Engineer: The target is protein ninG, possibly just one domain of it, with this sequence: MQKLRRRRCKICREWFHPKYSNIWWCCPEHGAELAIRRINKEKEKVLAKRKKEQREKEIKAKDKLKARKLAVKPLSYFTKQAQTAFNAFIRERDKDEPCISCGRFHEGQYHAGHYRTTGANPELRFDEDNCHKQCAPCNNHLSGNIENYTPRLIEKIGQERFDRLMGSHELPKWKREDYERVRDHYRKKLKELKDVH

The binder is a nanobody, numbered sequentially, and it starts as: EVQLVESGGGVVQPGGSLRLSCAASGSIAGANFMAWYRQAPGKQRELVALIFRGGKTYSADSVKGRFTISRVNAKDTVYLQMNSLRPEDTALYYCYMFRQSGGDNKDYWGQGTLVTVSS

The two are predicted to dock like this:
């Protein structure tokens, strides 16, 4: 006839002889304490599960809202994103060069100055030969200081590329996806330029 | 609209000189620059010389020291003085005007005048 073996109380760790096989406490006080611990552990588990589920729900809601906002944006929103990415690339490409027009280094903010204007020449908006680092005074000056821009541009890109730039160009018919490709392309190029150093 | 008409082209021996003229039907004083381009058969049109509103000039390396661009705003006329001509200068020479106003820019091209340099 086998009696139940001694086991350690889960509260005080003292040896005792359990009356039943499912008893892990040596006295009623420790029995109550163990029951409280089980309840609290189960509450913590339920709370952790609810917190995880709420976090997942919030992430899904954010993603859905983001997609809806993008779907109603006008084409000009995507054009601006592409222009911002392109202009940032131009400034980084030319960071160690002076202003293309005045030939001086400045401590202020530089612009990505287009030689042929994007209003009149939308096909040249993202043409890398058409855009160079330019200080704010030269960029904001009437005609973009073209008298000084022109000879320095020809010296920088060469006459063949300048002659191409001044030639005839077909107007693009770009969609949202085209501007997104340009944006992503120049964001990647910018990252690659910065990662070399 | 502004029309540009070139004249003064012709046949000349190597080492000779020619003066090209470009008469505009409207004012050139407001143009950002005036220029001469040239195109030989089968080749891309190339810049020869530029003159800016303020009078500053630029010439391509291939013609530097030999060709001089000038302008007379009162006559609405642009000139190209061509000295020490070479066979490789043989081309159709175009007058060009670039005007930028209010975010617009416009290109005006002449019909061209032929210059042939040969013995």

Where does it sit?

Analyst: It covers a helical surface, including the target's I146, T150, I154, F162 and M166, and nearby loops bearing R116, T117 and S143. All structures and binding effects here are computed predictions, not measurements. Substitutions always refer to the binder, and each mutant is built on and compared with the running best.

Engineer: What does R53F/K56N/F98V do?

Analyst: It is predicted to bind far more weakly. In CDR2, R53 only grazes the target's S143, but K56 hydrogen-bonds to its N148, and F98 in CDR3 rests against its I146 and M166. The shorter asparagine and valine may fall short of these partners, though the mutant has no reliable pose to confirm that.

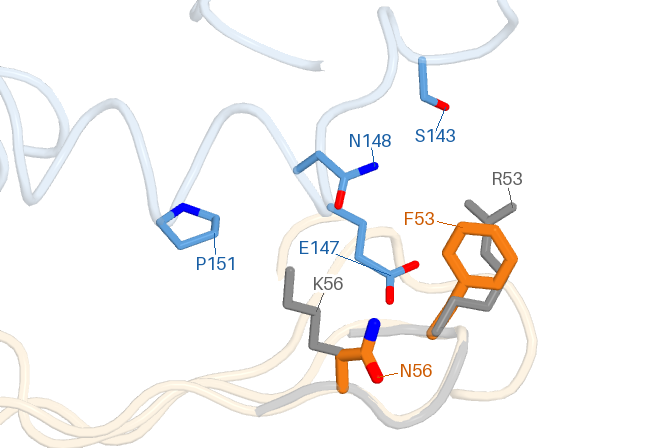
K56N and R53F, overlaid on the earlier pose near S143, E147 and N148, with old side chains gray, new ones orange and target residues blue. Throughout, dashed lines are the polar contacts of just the one model drawn; some don't hold up in repeat predictions, and the text doesn't count them.

Engineer: And Q100R/N105R, both in CDR3?

Analyst: That comes out far behind in the prediction, with no dependable placement. Q100 lightly touches the target's T117, S143 and I146, while N105 hydrogen-bonds to its N121. Two long, positive side chains might crowd this region, but their effects cannot be separated.

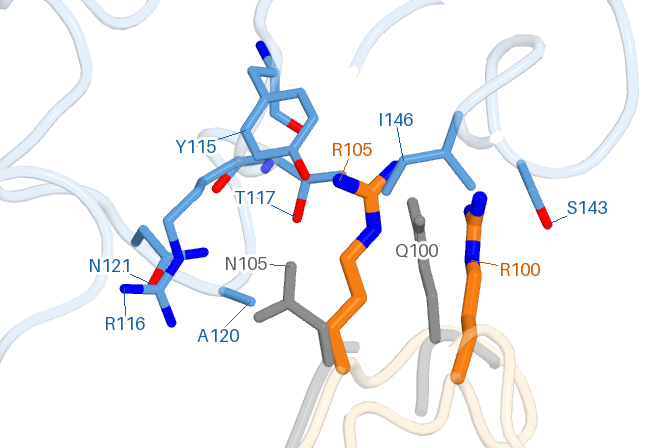
N105R and Q100R, overlaid on the earlier pose near T117, N121 and S143.

Engineer: How about exchanging the CDR2 aromatics, F52Y/Y58F?

Analyst: This is expected to reduce affinity sharply. F52 lies against the target's E147, T150 and P151, and Y58 against its I154. One ring gains a hydroxyl and the other loses one; with the pose uncertain, the old contacts don't explain so large an effect.

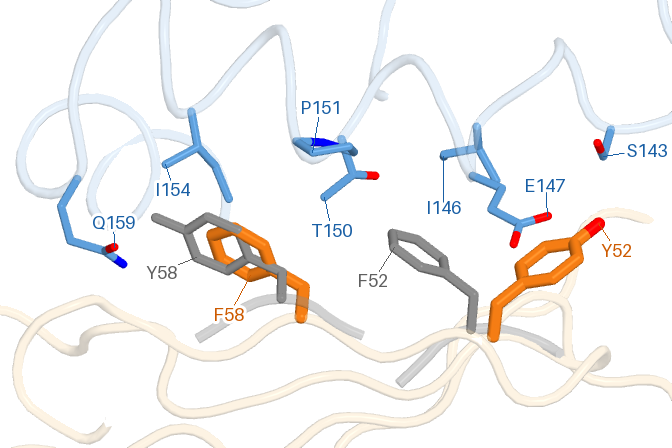
F52Y and Y58F beside the target's T150, P151 and I154.

Engineer: What about N32K/F52L?

Analyst: The mutant is predicted to bind much more weakly, and its position is unresolved. N32, in CDR1, hydrogen-bonds to the target's S143, which a longer, charged lysine may not manage. Leucine keeps position 52 hydrophobic but smaller. Either change could be responsible.

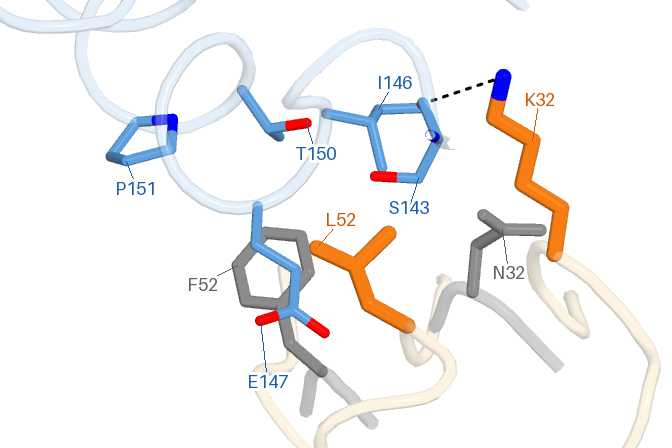
F52L and N32K near the target's S143, E147 and T150.

Engineer: And N32F/F98I?

Analyst: It falls far behind in the prediction, without a trustworthy pose. A phenylalanine side chain cannot make N32's hydrogen bond to the target's S143, and branched isoleucine may cover its I146 and M166 less well than the flat ring of F98.

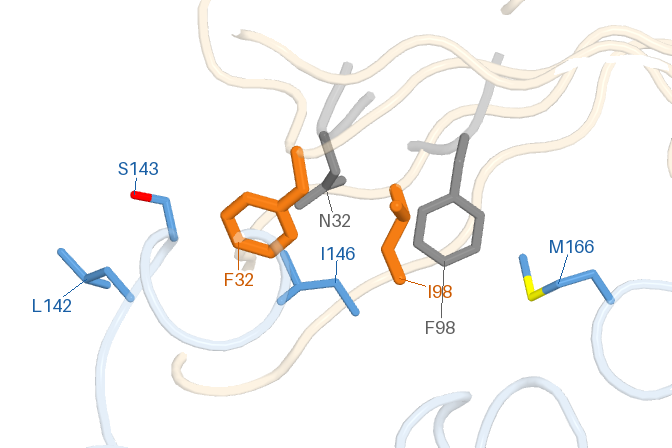
N32F and F98I near the target's S143, I146 and M166.

Engineer: How does R53Y/G103K fare?

Analyst: Predicted affinity is about unchanged, so the starting design remains the running best. Y53 makes no consistent target contact, but R53 has little to lose. In CDR3, K103 keeps G103's hydrogen bond to the target's T117. That bond uses the binder's backbone, which probably explains why it survives a new side chain.

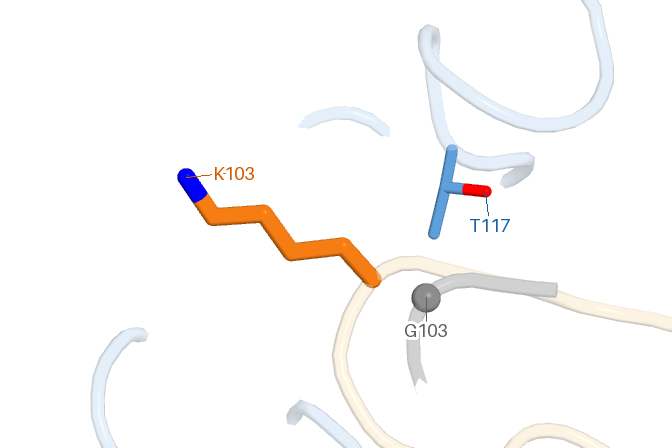
G103K beside the target's T117.

Engineer: What happens with Y58R/N105H?

Analyst: Much weaker binding is predicted, with no clear docking position. Arginine puts a charge where Y58 meets the target's hydrophobic I154, plausibly a poor match. Histidine can hydrogen-bond, but perhaps not with the geometry N105 offers the target's N121.

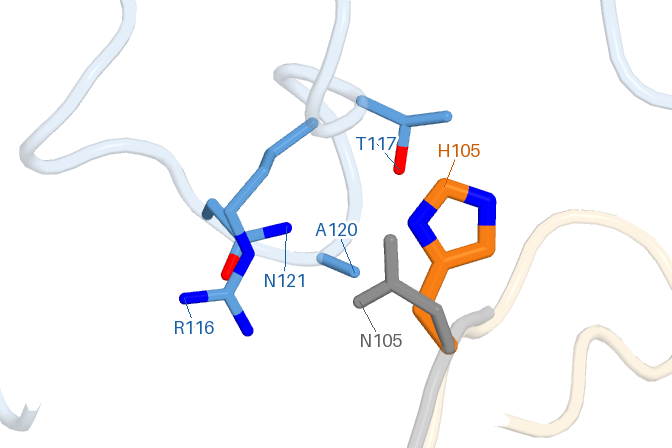
N105H, overlaid on the earlier pose near T117, A120 and N121.

Engineer: And G54I/G103S/N105R?

Analyst: Together they are expected to reduce affinity greatly, and no reliable pose emerges. G54, in CDR2, skims the target's E147, G103 bonds through its backbone to the target's T117, and N105 bonds to its N121. All three grow, so crowding is possible, and replacing glycines can also restrict loop shape.

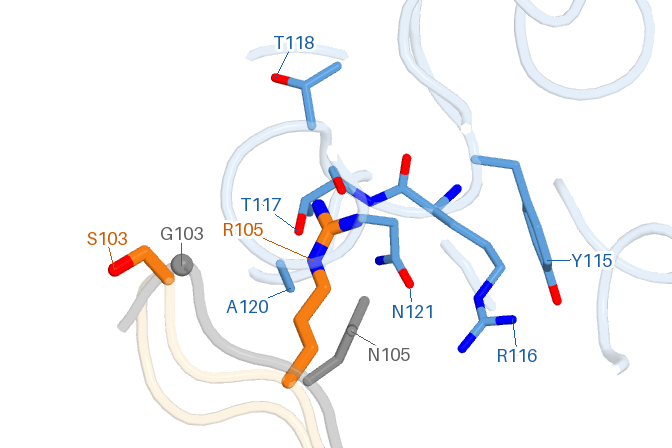
N105R and G103S, overlaid on the earlier pose near T117, A120 and N121.

Engineer: What if F52Y and N105H are paired?

Analyst: F52Y/N105H comes out far behind in the prediction, again without a settled pose. It adds a hydroxyl by the target's T150 and P151 and swaps N121's hydrogen-bond partner for a ring. Both substitutions appear in earlier losing mutants, but neither alone.

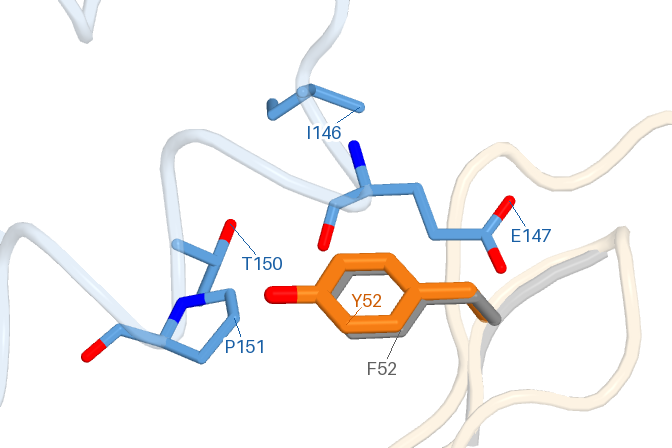
F52Y, overlaid on the earlier pose near E147, T150 and P151.

Engineer: How about F33L/K56S/N105F?

Analyst: It is predicted to bind more weakly, though the drop is less severe. F33, in CDR1, only brushes the target's Y115 and M166. Serine may be too short for K56's bond to the target's N148, and phenylalanine lacks the polar group for its N121. The mutant's own contacts are uncertain.

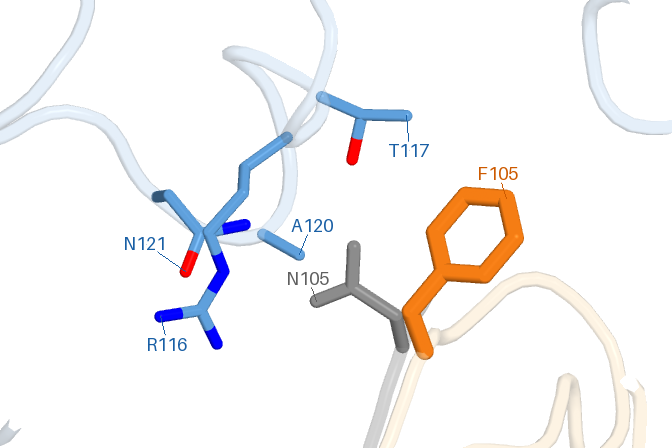
N105F, overlaid on the earlier pose near T117, A120 and N121.

Engineer: And Y96V/N105Y?

Analyst: This pair is expected to reduce affinity and gives no firm pose. Y96, in CDR3, leans on the target's M166, and valine offers much less surface. Tyrosine is another bulky replacement for the asparagine that bonds to the target's N121.

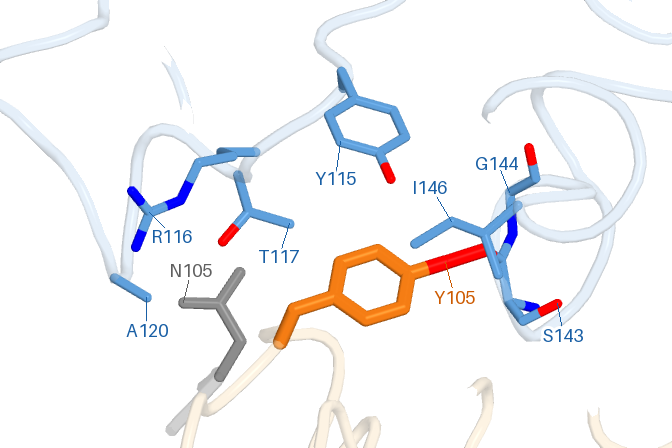
N105Y near the target's R116, T117 and A120.

Engineer: What does Y58W/Q100S/D104V give?

Analyst: The prediction puts it far behind, with its placement in doubt. Tryptophan may be too broad for Y58's spot against the target's I154. Q100 and D104 make only glancing contacts, the latter with the target's A120, so those reveal little about the loss.

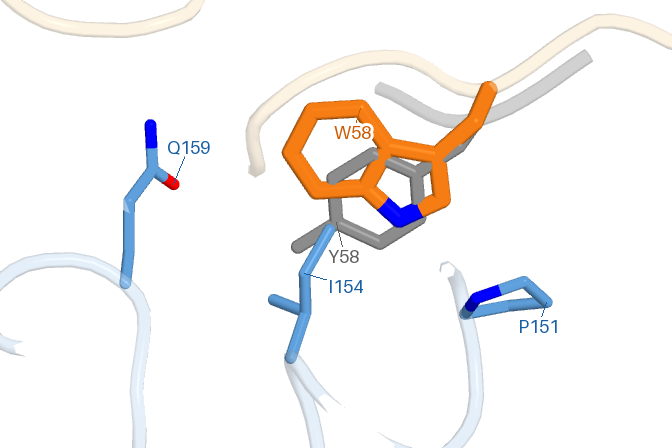
Y58W near the target's P151, I154 and Q159.

Engineer: And F52L/N105G?

Analyst: It is predicted to bind far more tightly and becomes the running best. L52 still meets the target's E147 and T150, but no longer P151. G105 gives up the bond to the target's N121 and just grazes T117 and A120. The pose shifts: the binder's F33 settles against the target's M166, framework Y37 hydrogen-bonds to that residue's backbone, and R45's backbone bonds to the target's S168, while L47 loses its backbone bond to the target's Q159.

Smaller side chains may let the nanobody reseat itself. Since F52L also appears in a losing mutant, its partner substitution matters, but neither change is isolated.

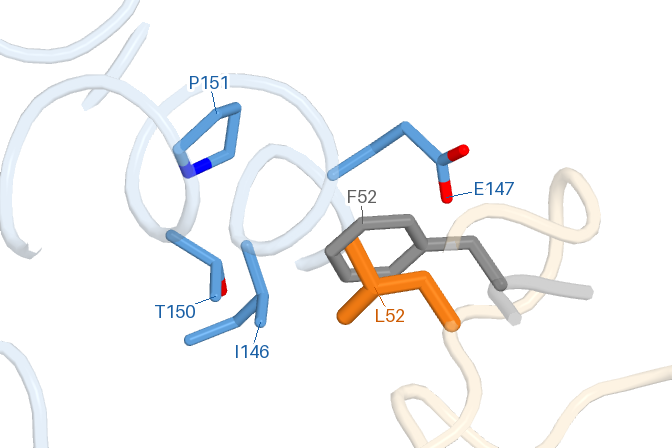
F52L beside the target's I146, E147 and T150.

Engineer: On that new base, what about N32L/G54K?

Analyst: It is expected to reduce affinity steeply and has no dependable pose. In the running best, N32 lies against the target's I146 and G54's backbone hydrogen-bonds to its E147. Leucine and lysine look like chemical matches for those partners, but losing glycine may disturb the backbone geometry.

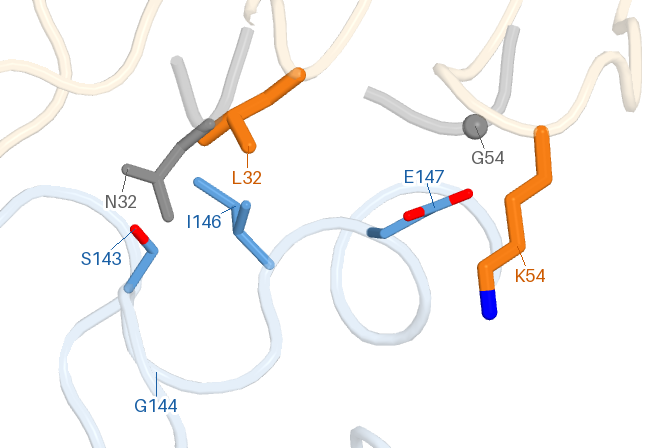
N32L and G54K near the target's S143, I146 and E147.

Engineer: How does F33M/R53L do?

Analyst: It comes out ahead in the prediction and is carried forward. Flexible M33 keeps the hydrophobic contact with the target's M166, and L53 retains the backbone bond to its E147, which needs no arginine. Elsewhere, the binder's L50 gains contact with the target's F162, and F98 with its T117. That extra packing may explain the gain.

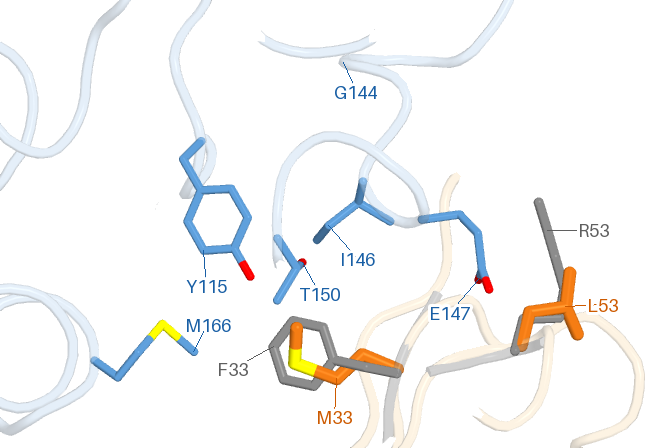
F33M and R53L near the target's I146, E147 and M166.

Engineer: And M33F/R99I/Q100R?

Analyst: This mutant is predicted to bind more tightly and takes over as the running best. The restored F33 touches both I146 and M166 on the target. In CDR3, position 99 has no lasting contact before or after. Where Q100 rests against the target's L142 and S143, R100 hydrogen-bonds to its N139 and the backbones of H114 and S143, and lies along T117, S143 and I146. The binder's Y96 also gains a bond to the target's R116, while the new L50 and F98 contacts and one backbone-to-backbone bond from R45 to the target's S168 disappear.

Arginine's reach and multiple hydrogen-bond donors plausibly help, though three residues change together. Its earlier loss, alongside N105R and before the pose shift, suggests that context matters.

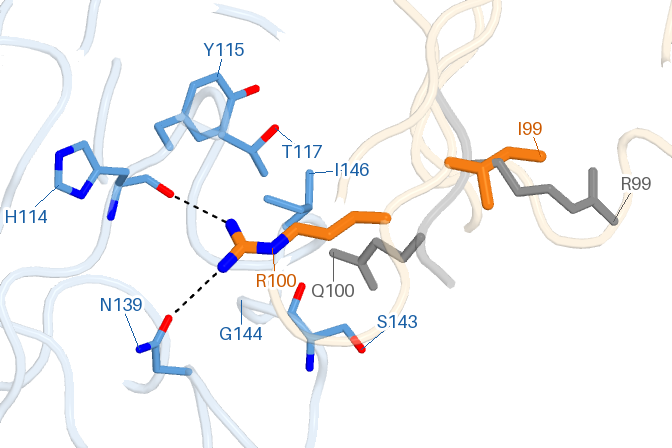
Q100R and R99I near the target's H114, N139 and S143.

Engineer: Which design is best overall?

Analyst: That last one, F52L/R53L/R99I/Q100R/N105G relative to the start. It is predicted to bind far more tightly than the starting design, with a confidently modelled interface. Its sequence is: EVQLVESGGGVVQPGGSLRLSCAASGSIAGANFMAWYRQAPGKQRELVALILLGGKTYSADSVKGRFTISRVNAKDTVYLQMNSLRPEDTALYYCYMFIRSGGDGKDYWGQGTLVTVSS

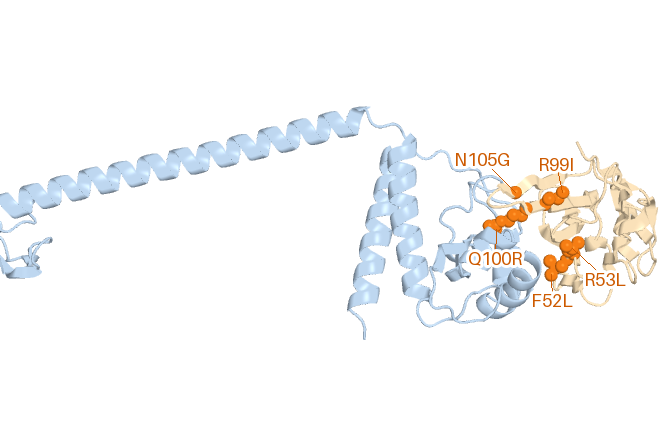
The final complex, with the target pale blue, the binder pale orange and side chains differing from the start as orange spheres.

Engineer: So what does this target want from a binder?

Analyst: The predictions favor hydrophobic cover for the target's I146 and M166, from the binder's F33 and L47, and leucine at 52 against its T150, together with glycine at 105. They favor tyrosine at 58, whose ring meets the target's I154 and F162 and which also hydrogen-bonds to its Q159 and D163. In this pose, R100 supplies a long hydrogen-bond donor for the target's loops and N139, while aromatic Y96 and F98 engage its R116. The binder's backbone at 53 and 54 holds the target's E147, and framework Y37, R45, D61 and K64 add hydrogen bonds.

They disfavor bulky residues at 105 and replacing N32, G54, K56, Y58 or F98, or shrinking Y96. Those warnings all come from combined substitutions with uncertain poses, so none singles out one residue as the cause.